# A nanobody against a DUF4325 domain, mutation by mutation

Picture a glutamate on a helix, in a stretch crowded with lysines, with leucine and isoleucine side chains nearby. Its carboxylate could take a salt bridge or a hydrogen bond, and its carbon stem offers something to lean against. It belongs to our target, a DUF4325 domain-containing protein from the bacterial candidate phyla.

Here is the target: MENTVKIKKRYLFFRKEAKKILRDIFKIKNEQKNLKNIYLDFLQVAFISRSFSDELLNTINYLESQGVLVDIINLKPNLKKLINRVEKIKEKIQKETGLGVVDK

And here is the starting binder, a nanobody: QVQLVESGGGLVQAEGSLRLSCLVSGDVPDILRMGWYRQAPGKQREFVARISGEGGTLYADSVRGRFTISKDNSKKTLYLQMGSLQPEDTAVYYCRLNADRPYWGQGTQVTVSS

In silico complex, binder last:
């Protein structure tokens, strides 16, 4: 699949790992002026933390605000459930504090 | 074969409201996200709103407080309730579904006159 970032690590714990993904995507974006879609391939990933997931969602939201669509592929079902829960928590915090990812 | 069909677009006066619908047909495996995107003439496609499989929502800053995304799993339908519409909301609105891969609808035109 074209414009794919393959995640090499089995275990993703830290926000800095999501920030590295953002930097890798920017390298591709800088090389391709009309880049519209990037795929993050999680085939090798066995575990993600809530902290990593939160920062990954921040990364995806930021890129979409810049006109780049990011799609996660090959994500194991239990990890998909975790990301969905983290996204719901982010919405709840946003409503309670007025802090938003894309809304602010 | 998965298809996304948008409806509910049209011409509306400023401060008006529209409700967009996106019907999902076909067998779709575990849906990760569904969302709305829009593209105004001469501009890049931009994020509008997104809903996760657990129902969590996220909005672009430009539409927060005016638009509401929702879904009805029994009807396989994604909605965008658009209120307080302004001329800058004029665009083609696209439904996107991310499951085993991304799926896009053909778009529905929303035109807001002053």
């Amino acid at each position: 699949m074209e414009n794919t970032v393959k995640i090499k690590k089995r275990y993703l714990f830290f926000r800095k790992e999501a920030k590295k993904i953002l930097r890798d995507i920017f390298k591709i974006k800088n090389e391709q002026k009309n880049l519209k879609n990037i795929y993050l391939d999680f085939l090798q990933v066995a575990f993600i933390s809530r902290s990593f997931s939160d920062e990954l969602l921040n990364t995806i939201n930021y890129l979409e605000s810049q006109g780049v669509l990011v799609d996660i592929i090959n994500l194991k079902p239990n990890l998909k459930k975790l990301i969905n829960r983290v996204e719901k928590i982010k919405e709840k915090i946003q409503k309670e504090t007025g802090l938003g990812v894309v809304d602010k | 074969q998965v298809q996304l069909v948008e409806s509910g677009g049209g011409l509306v006066q400023a401060e008006g409201s529209l409700r967009l619908s996106c019907l999902v047909s076909g067998d779709v495996p575990d849906i990760l996200r569904m969302g709305w995107y829009r593209q105004a003439p001469g501009k890049q496609r931009e994020f509008v709103a997104r809903i996760s499989g657990e129902g969590g929502t996220l909005y672009a800053d430009s539409v927060r407080g005016r638009f509401t995304i929702s879904k009805d799993n029994s009807k396989k339908t994604l909605y965008l309730q658009m209120g307080s519409l302004q001329p800058e909301d004029t665009a083609v609105y696209y439904c996107r579904l991310n499951a085993d891969r991304p799926y896009w609808g053909q778009g529905t035109q929303v035109t807001v006159s002053s």

Our glutamate is the target's E87. We number straight along each chain, without an antibody numbering scheme. Every structure and every effect on binding you meet here comes from a prediction model, and none from a laboratory test.

A script chooses the mutations, always in the binder. Each design is built on the best so far, which we call the template, and compared with it. At the outset, the model cannot place the nanobody on the target with any confidence.

## Design 1: L58→R/A99→S

The L58→R/A99→S variant's affinity is estimated to be higher than that of the starting template. We now have a defined complex. In CDR2, R58 rests against the target's N61 and forms a salt bridge with E64, which leucine could not do. In CDR3, S99 only grazes the target's I72 and K80. The arginine looks the likelier cause, but the mutations arrive together, so we cannot tell. Both go into the template.

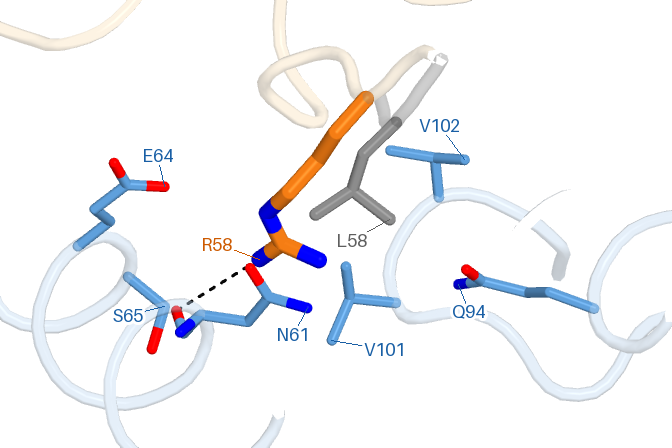
L58→R near the target's N61 and E64, with the old side chain in gray, the new one in orange and target residues in blue. These views use one predicted model apiece and draw its polar contacts as dashes; the discussion ignores those that don't recur across predictions.

## Design 2: Y59→A/S99→T

With Y59→A/S99→T, the complex is predicted to form about as readily as before. Position 59, in CDR2, holds no lasting contact as tyrosine or alanine, and T99 brushes the target's I72 and K80 just as serine does. The binder's framework F47 comes to lie against the target's E64, with no evident benefit. We keep the template.

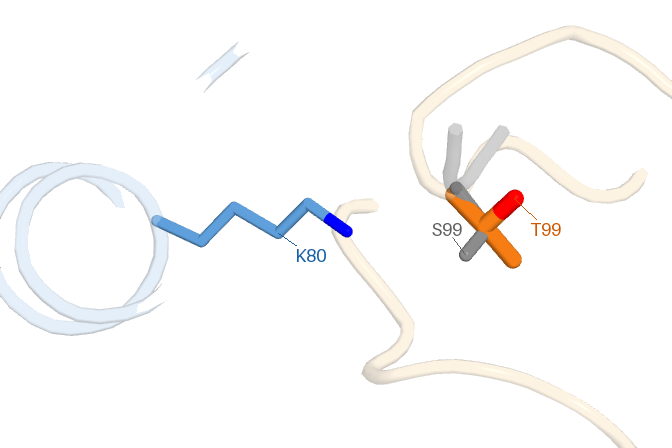
S99→T beside the target's K80.

## Design 3: D30→Y/L32→G/R50→L

With D30→Y/L32→G/R50→L, predicted affinity decreases, and the model no longer settles on a binding mode. Look at what the template has here. In CDR1, D30 makes a backbone hydrogen bond to the target's K80, while L32 nestles against I72 and K80. In CDR2, R50 hydrogen-bonds to the target's N61 and forms salt bridges with E64 and E87. Glycine removes a hydrophobic side chain, and leucine cannot replace those polar bonds. Any of the mutations could contribute, and none is kept.

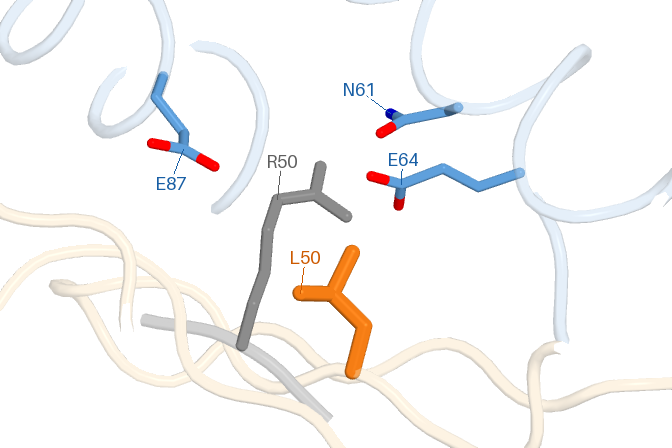
R50→L among the target's N61, E64 and E87.

## Design 4: G56→A

Modelling G56→A suggests much better binding. Glycine at this CDR2 position hardly reaches the target's E87, K88 and E91, whereas alanine sits snugly against them. Charged residues have nonpolar stems, and a methyl group plausibly fills the space between them; it may also steady the loop.

Elsewhere in the binder, F47 meets the target's E64 and S99 gains a backbone hydrogen bond to K80, while E54 loses its backbone bond to K88. This time a single mutation earns the credit, and A56 joins the template.

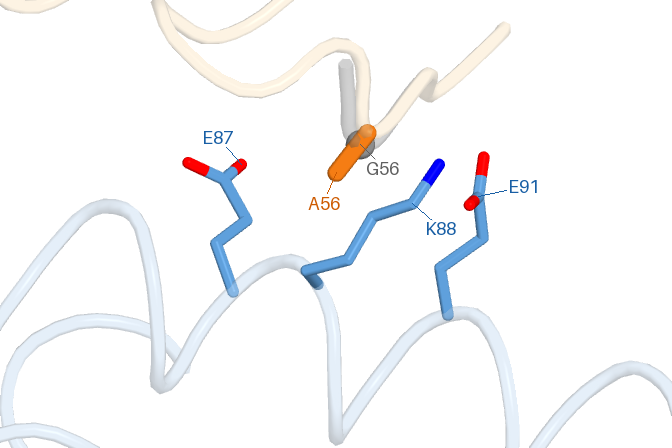
G56→A facing the target's E87, K88 and E91.

## Design 5: R50→Y/N98→M

R50→Y/N98→M probably improves binding, according to the model. Y50 gives up arginine's salt bridges and its bond to the target's N61, and instead lies against E87 and hydrogen-bonds to it. In CDR3, M98 trades asparagine's hydrogen bond to the target's D71 for close contact with D71 and I72, on a strand.

The neighbours adjust too. The binder's R33 bonds to the target's N61, Y37 meets E64 and S52 meets E87, while F47's contact and R58's salt bridge with E64 disappear. Added nonpolar contact may outweigh the lost charge pairs, though we cannot divide the credit. Both mutations go forward.

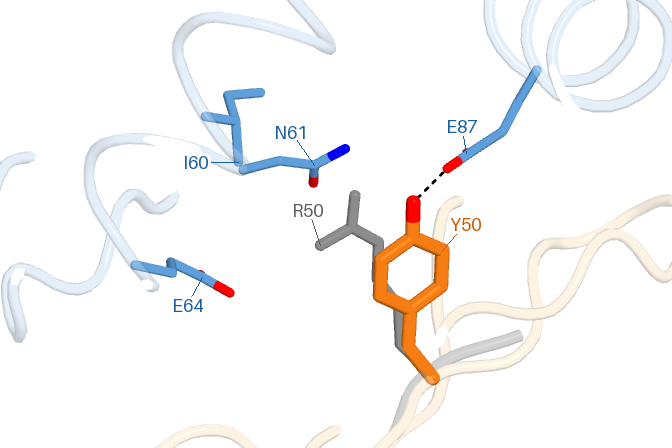
R50→Y with the target's I60, N61, E64 and E87.

## Design 6: Y50→R/P102→V

The binder with Y50→R/P102→V is expected to bind far less avidly than the template. R50 recovers its bonds to the target's N61, E64 and E87, and V102, in CDR3, leans on D71 as proline does. The binder's R33 and R58 both gain salt bridges to E64, and R58 bonds to the backbone of N61. Meanwhile R33 loses its bond to N61, and the Y37 and S52 contacts just gained vanish.

So we have more salt bridges and a poorer prediction. Perhaps arginines crowding around one glutamate repel each other, but the contacts do not settle it. The template stands.

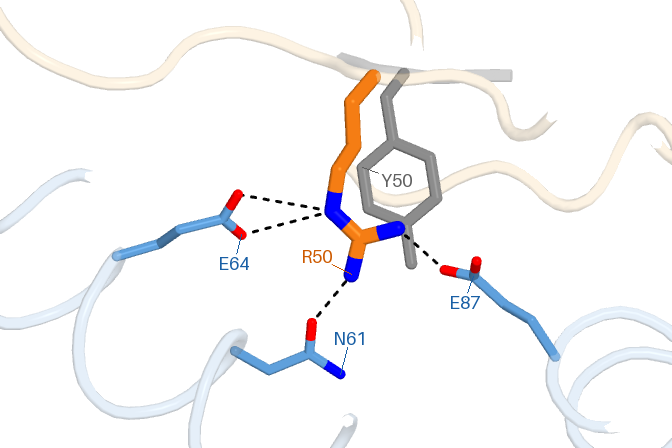
Y50→R beside the target's N61, E64 and E87.

## Design 7: S52→Y/R96→L/P102→H

The S52→Y/R96→L/P102→H variant's affinity is estimated to be far below the template's, and its placement becomes uncertain. In the template, CDR3's R96 forms salt bridges with the target's E64 and D71 and hydrogen-bonds to the backbone of V70. Leucine can do none of this. Tyrosine may also be too bulky where S52 meets the target's E87, and histidine may fit poorly where P102 meets D71. We cannot separate these possibilities, and we drop all three mutations.

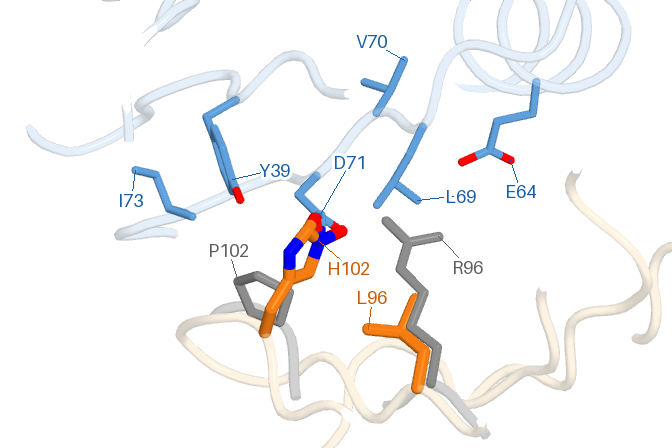
R96→L and P102→H near the target's E64, V70 and D71.

## Design 8: R33→W/Y50→R/P102→V

With R33→W/Y50→R/P102→V, the complex is predicted to form more readily. In CDR1, R33 has only polar partners, the target's N61 and E87. Tryptophan reaches the hydrophobic L57, I60 and I72, lies against E87, and hydrogen-bonds to it as well. R50 again engages N61, E64 and E87, and V102 stays on D71. The binder's F47 returns to E64 and R58 gains a hydrogen bond to N61, while S52 eases off E87.

Now recall design 6, which differs only in having R33. That comparison isolates the tryptophan: in this setting, it turns a large predicted loss into a gain. Presumably its ring covers a nonpolar patch while its NH satisfies the glutamate, and removing a positive charge may make room for R50. All three mutations enter the template.

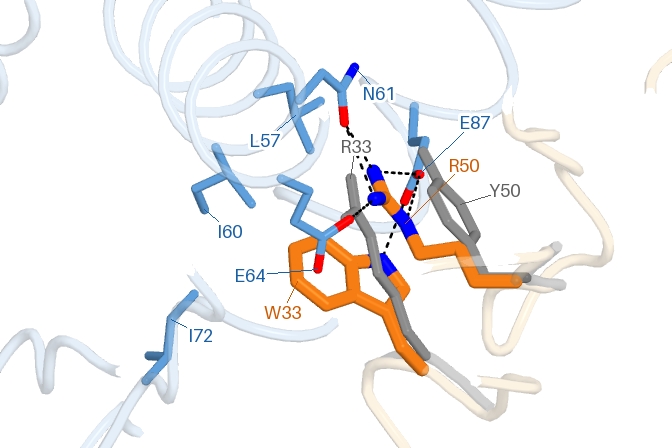
R33→W and Y50→R with the target's L57, I60, N61, E64, I72 and E87.

## Design 9: W33→G/R58→Y

With W33→G/R58→Y, computed affinity falls sharply. G33 retains none of tryptophan's contacts. Where R58 hydrogen-bonds to both the side chain and the backbone of the target's N61, Y58 merely skims N61 and Q94. The binder's M98 also loses its contact with D71. Uncovering the hydrophobic patch is a likely cost, but the lost bonds to N61 may matter too. Neither mutation is kept.

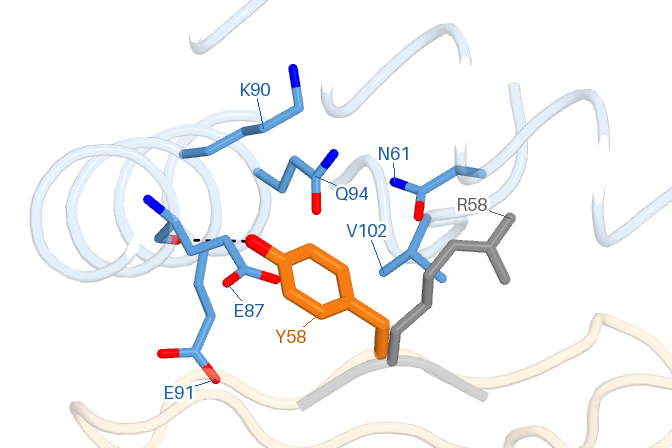
R58→Y near the target's N61 and Q94.

## Design 10: G53→A/G55→S

Modelling G53→A/G55→S suggests essentially unchanged binding. Before and after, position 53 only brushes the target's N84, and position 55 only brushes K88 and E91. Compare A56, in the same loop: a small addition seems to pay only where it makes real contact. The template stays.

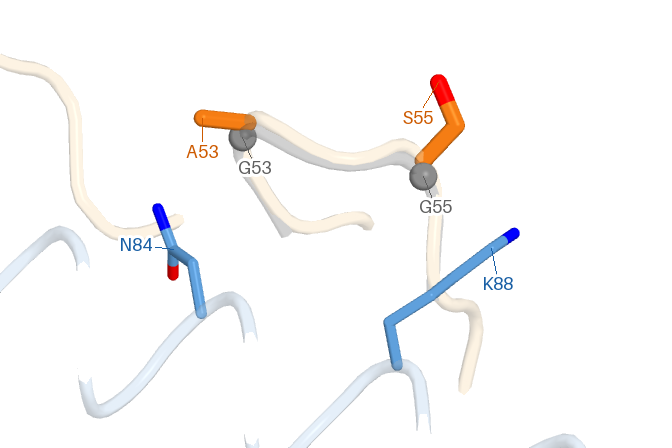
G53→A and G55→S near the target's N84 and K88.

## Design 11: P29→S

P29→S probably makes little difference to predicted binding. This CDR1 proline has a glancing contact with the target's K80, and serine has no persistent contact at all. We appear to be at the rim of the interface, and we leave the template alone.

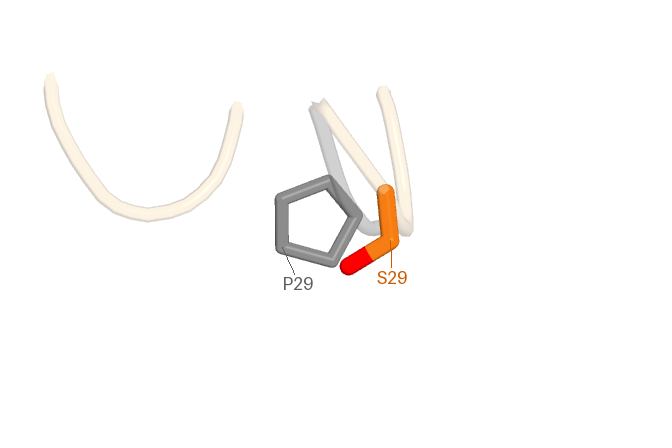
P29→S, with no target residue close enough to be drawn.

## Design 12: I31→W

The binder with I31→W is expected to bind about as avidly as the template. In CDR1, isoleucine grazes the target's N84, and tryptophan just grazes K80 and N84. The binder's W33 loses contact with I72, and S99 loses its backbone bond to K80, without apparent cost. A large ring seems to add little when it has no surface to cover, so I31 remains.

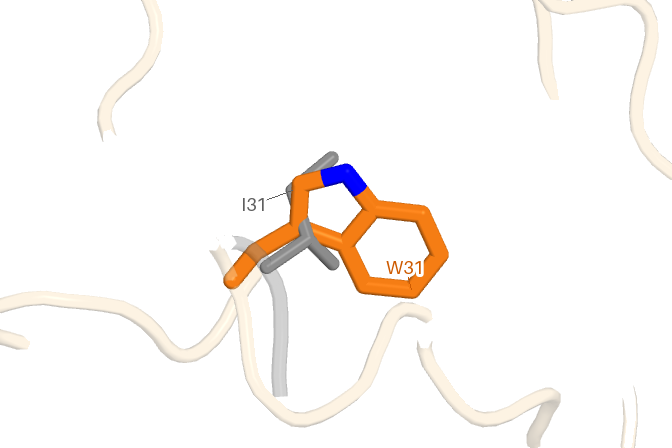
I31→W, with no target residue near enough to be shown.

## Design 13: L32→E

The L32→E variant's affinity is estimated to be lower than the template's. Leucine lies against the target's K80 and I83; glutamate gives that up for a hydrogen bond to N84. The loop's other contacts shift as well. The binder's D30 swaps its backbone bond to K80 for a salt bridge, and W33 leaves L57 and I60 for L75 and K80. The new polar bonds apparently fail to repay the disturbed hydrophobic fit, and we keep L32.

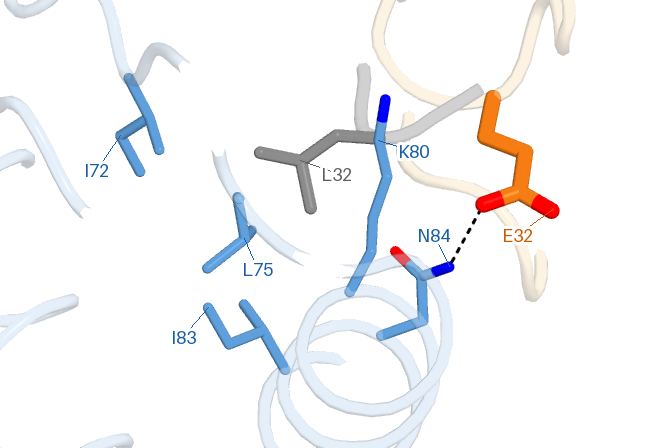
L32→E among the target's K80, I83 and N84.

## Design 14: S52→P/R58→E

With S52→P/R58→E, the complex is predicted to form far less readily, and no reliable arrangement emerges. S52 only lightly touches the target's N84 and E87, but proline could distort CDR2. Glutamate at 58 cannot donate arginine's hydrogen bonds to the target's N61, and it brings negative charge toward E64. Either mutation could be responsible, and both are discarded.

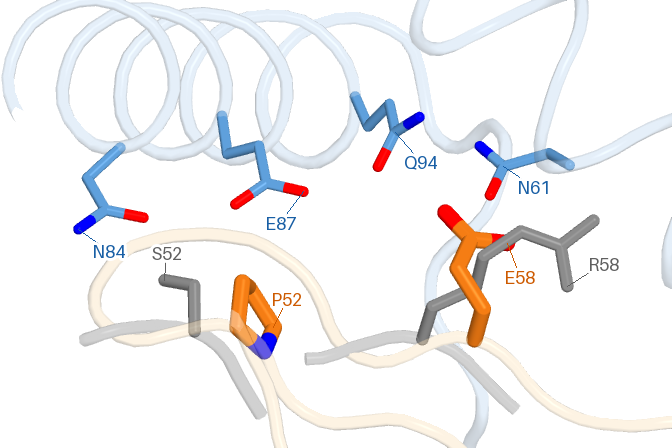
S52→P and R58→E near the target's N61, N84 and E87.

## Design 15: P29→R/S99→M

With P29→R/S99→M, predicted affinity is roughly maintained. R29, like serine before it, finds no stable partner. M99 keeps the hydrogen bond to the target's K80. That bond uses the binder's backbone, which may explain why the side chain matters so little. The template is unchanged.

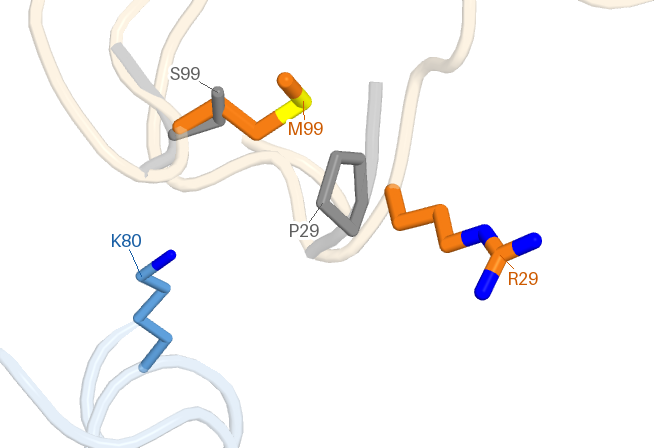
P29→R and S99→M, with the target's K80.

## Design 16: L32→I/G53→E

Modelling L32→I/G53→E suggests poorer binding. I32 still meets the target's K80 but loses I83, while the binder's D30 gains contact with K80. E53, like glycine, only skims N84. Isoleucine branches closer to the backbone and may fit less well than leucine, or the added charge may be unwelcome near the target's E87. We adopt neither mutation.

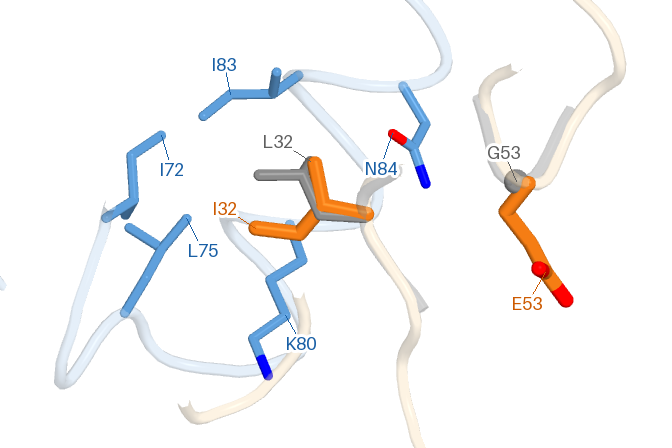
L32→I and G53→E near the target's K80, I83 and N84.

## What this target wants

The best binder overall is design 8, carrying R33→W/G56→A/L58→R/N98→M/A99→S/P102→V, with its original R50 restored. It has a confidently modelled interface and is predicted to bind far better than the starting nanobody.

Here is its sequence: QVQLVESGGGLVQAEGSLRLSCLVSGDVPDILWMGWYRQAPGKQREFVARISGEGATRYADSVRGRFTISKDNSKKTLYLQMGSLQPEDTAVYYCRLMSDRVYWGQGTQVTVSS

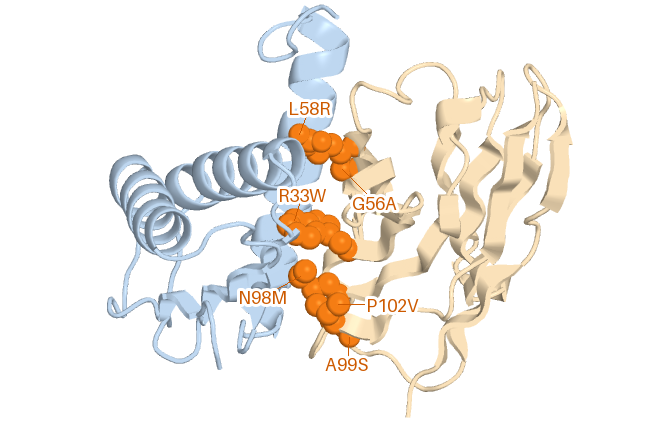
The whole final complex, with the target in pale blue, the binder in pale orange and side chains that differ from the start as orange spheres.

So what do the predictions favor? First, well-fitted nonpolar contact. They favor tryptophan at binder position 33, covering the target's L57, I60 and I72 while bonding to E87, and a small alanine at 56, against E87, K88 and E91. Those are our cleanest isolated gains. Leucine suits 32, against the target's K80 and I83, and M98 lies along D71 and I72, although it is never tested alone.

Second, they favor hydrogen-bond donors facing the target's N61 and its acidic E64, D71 and E87. The binder's R50, R58 and R96 fill that role, though the evidence comes from combined mutations, and tyrosine also serves at 50 alongside R33. Around them, the binder's D30 and S99 bond through their backbones to the target's K80, T57 bonds to E91, and framework residues Y37, F47 and W104 cover E64 and L69.

The predictions give no reward for the changes tried at binder positions 29, 31, 55 and 59, or for enlarging S99. They argue against glutamate at 32 and, less certainly, against stripping W33, replacing R58 or R96, or putting tyrosine or proline at 52. Above all, avoid chasing salt bridges for their own sake: on this target, the predictions favor charge pairs backed by a close hydrophobic fit.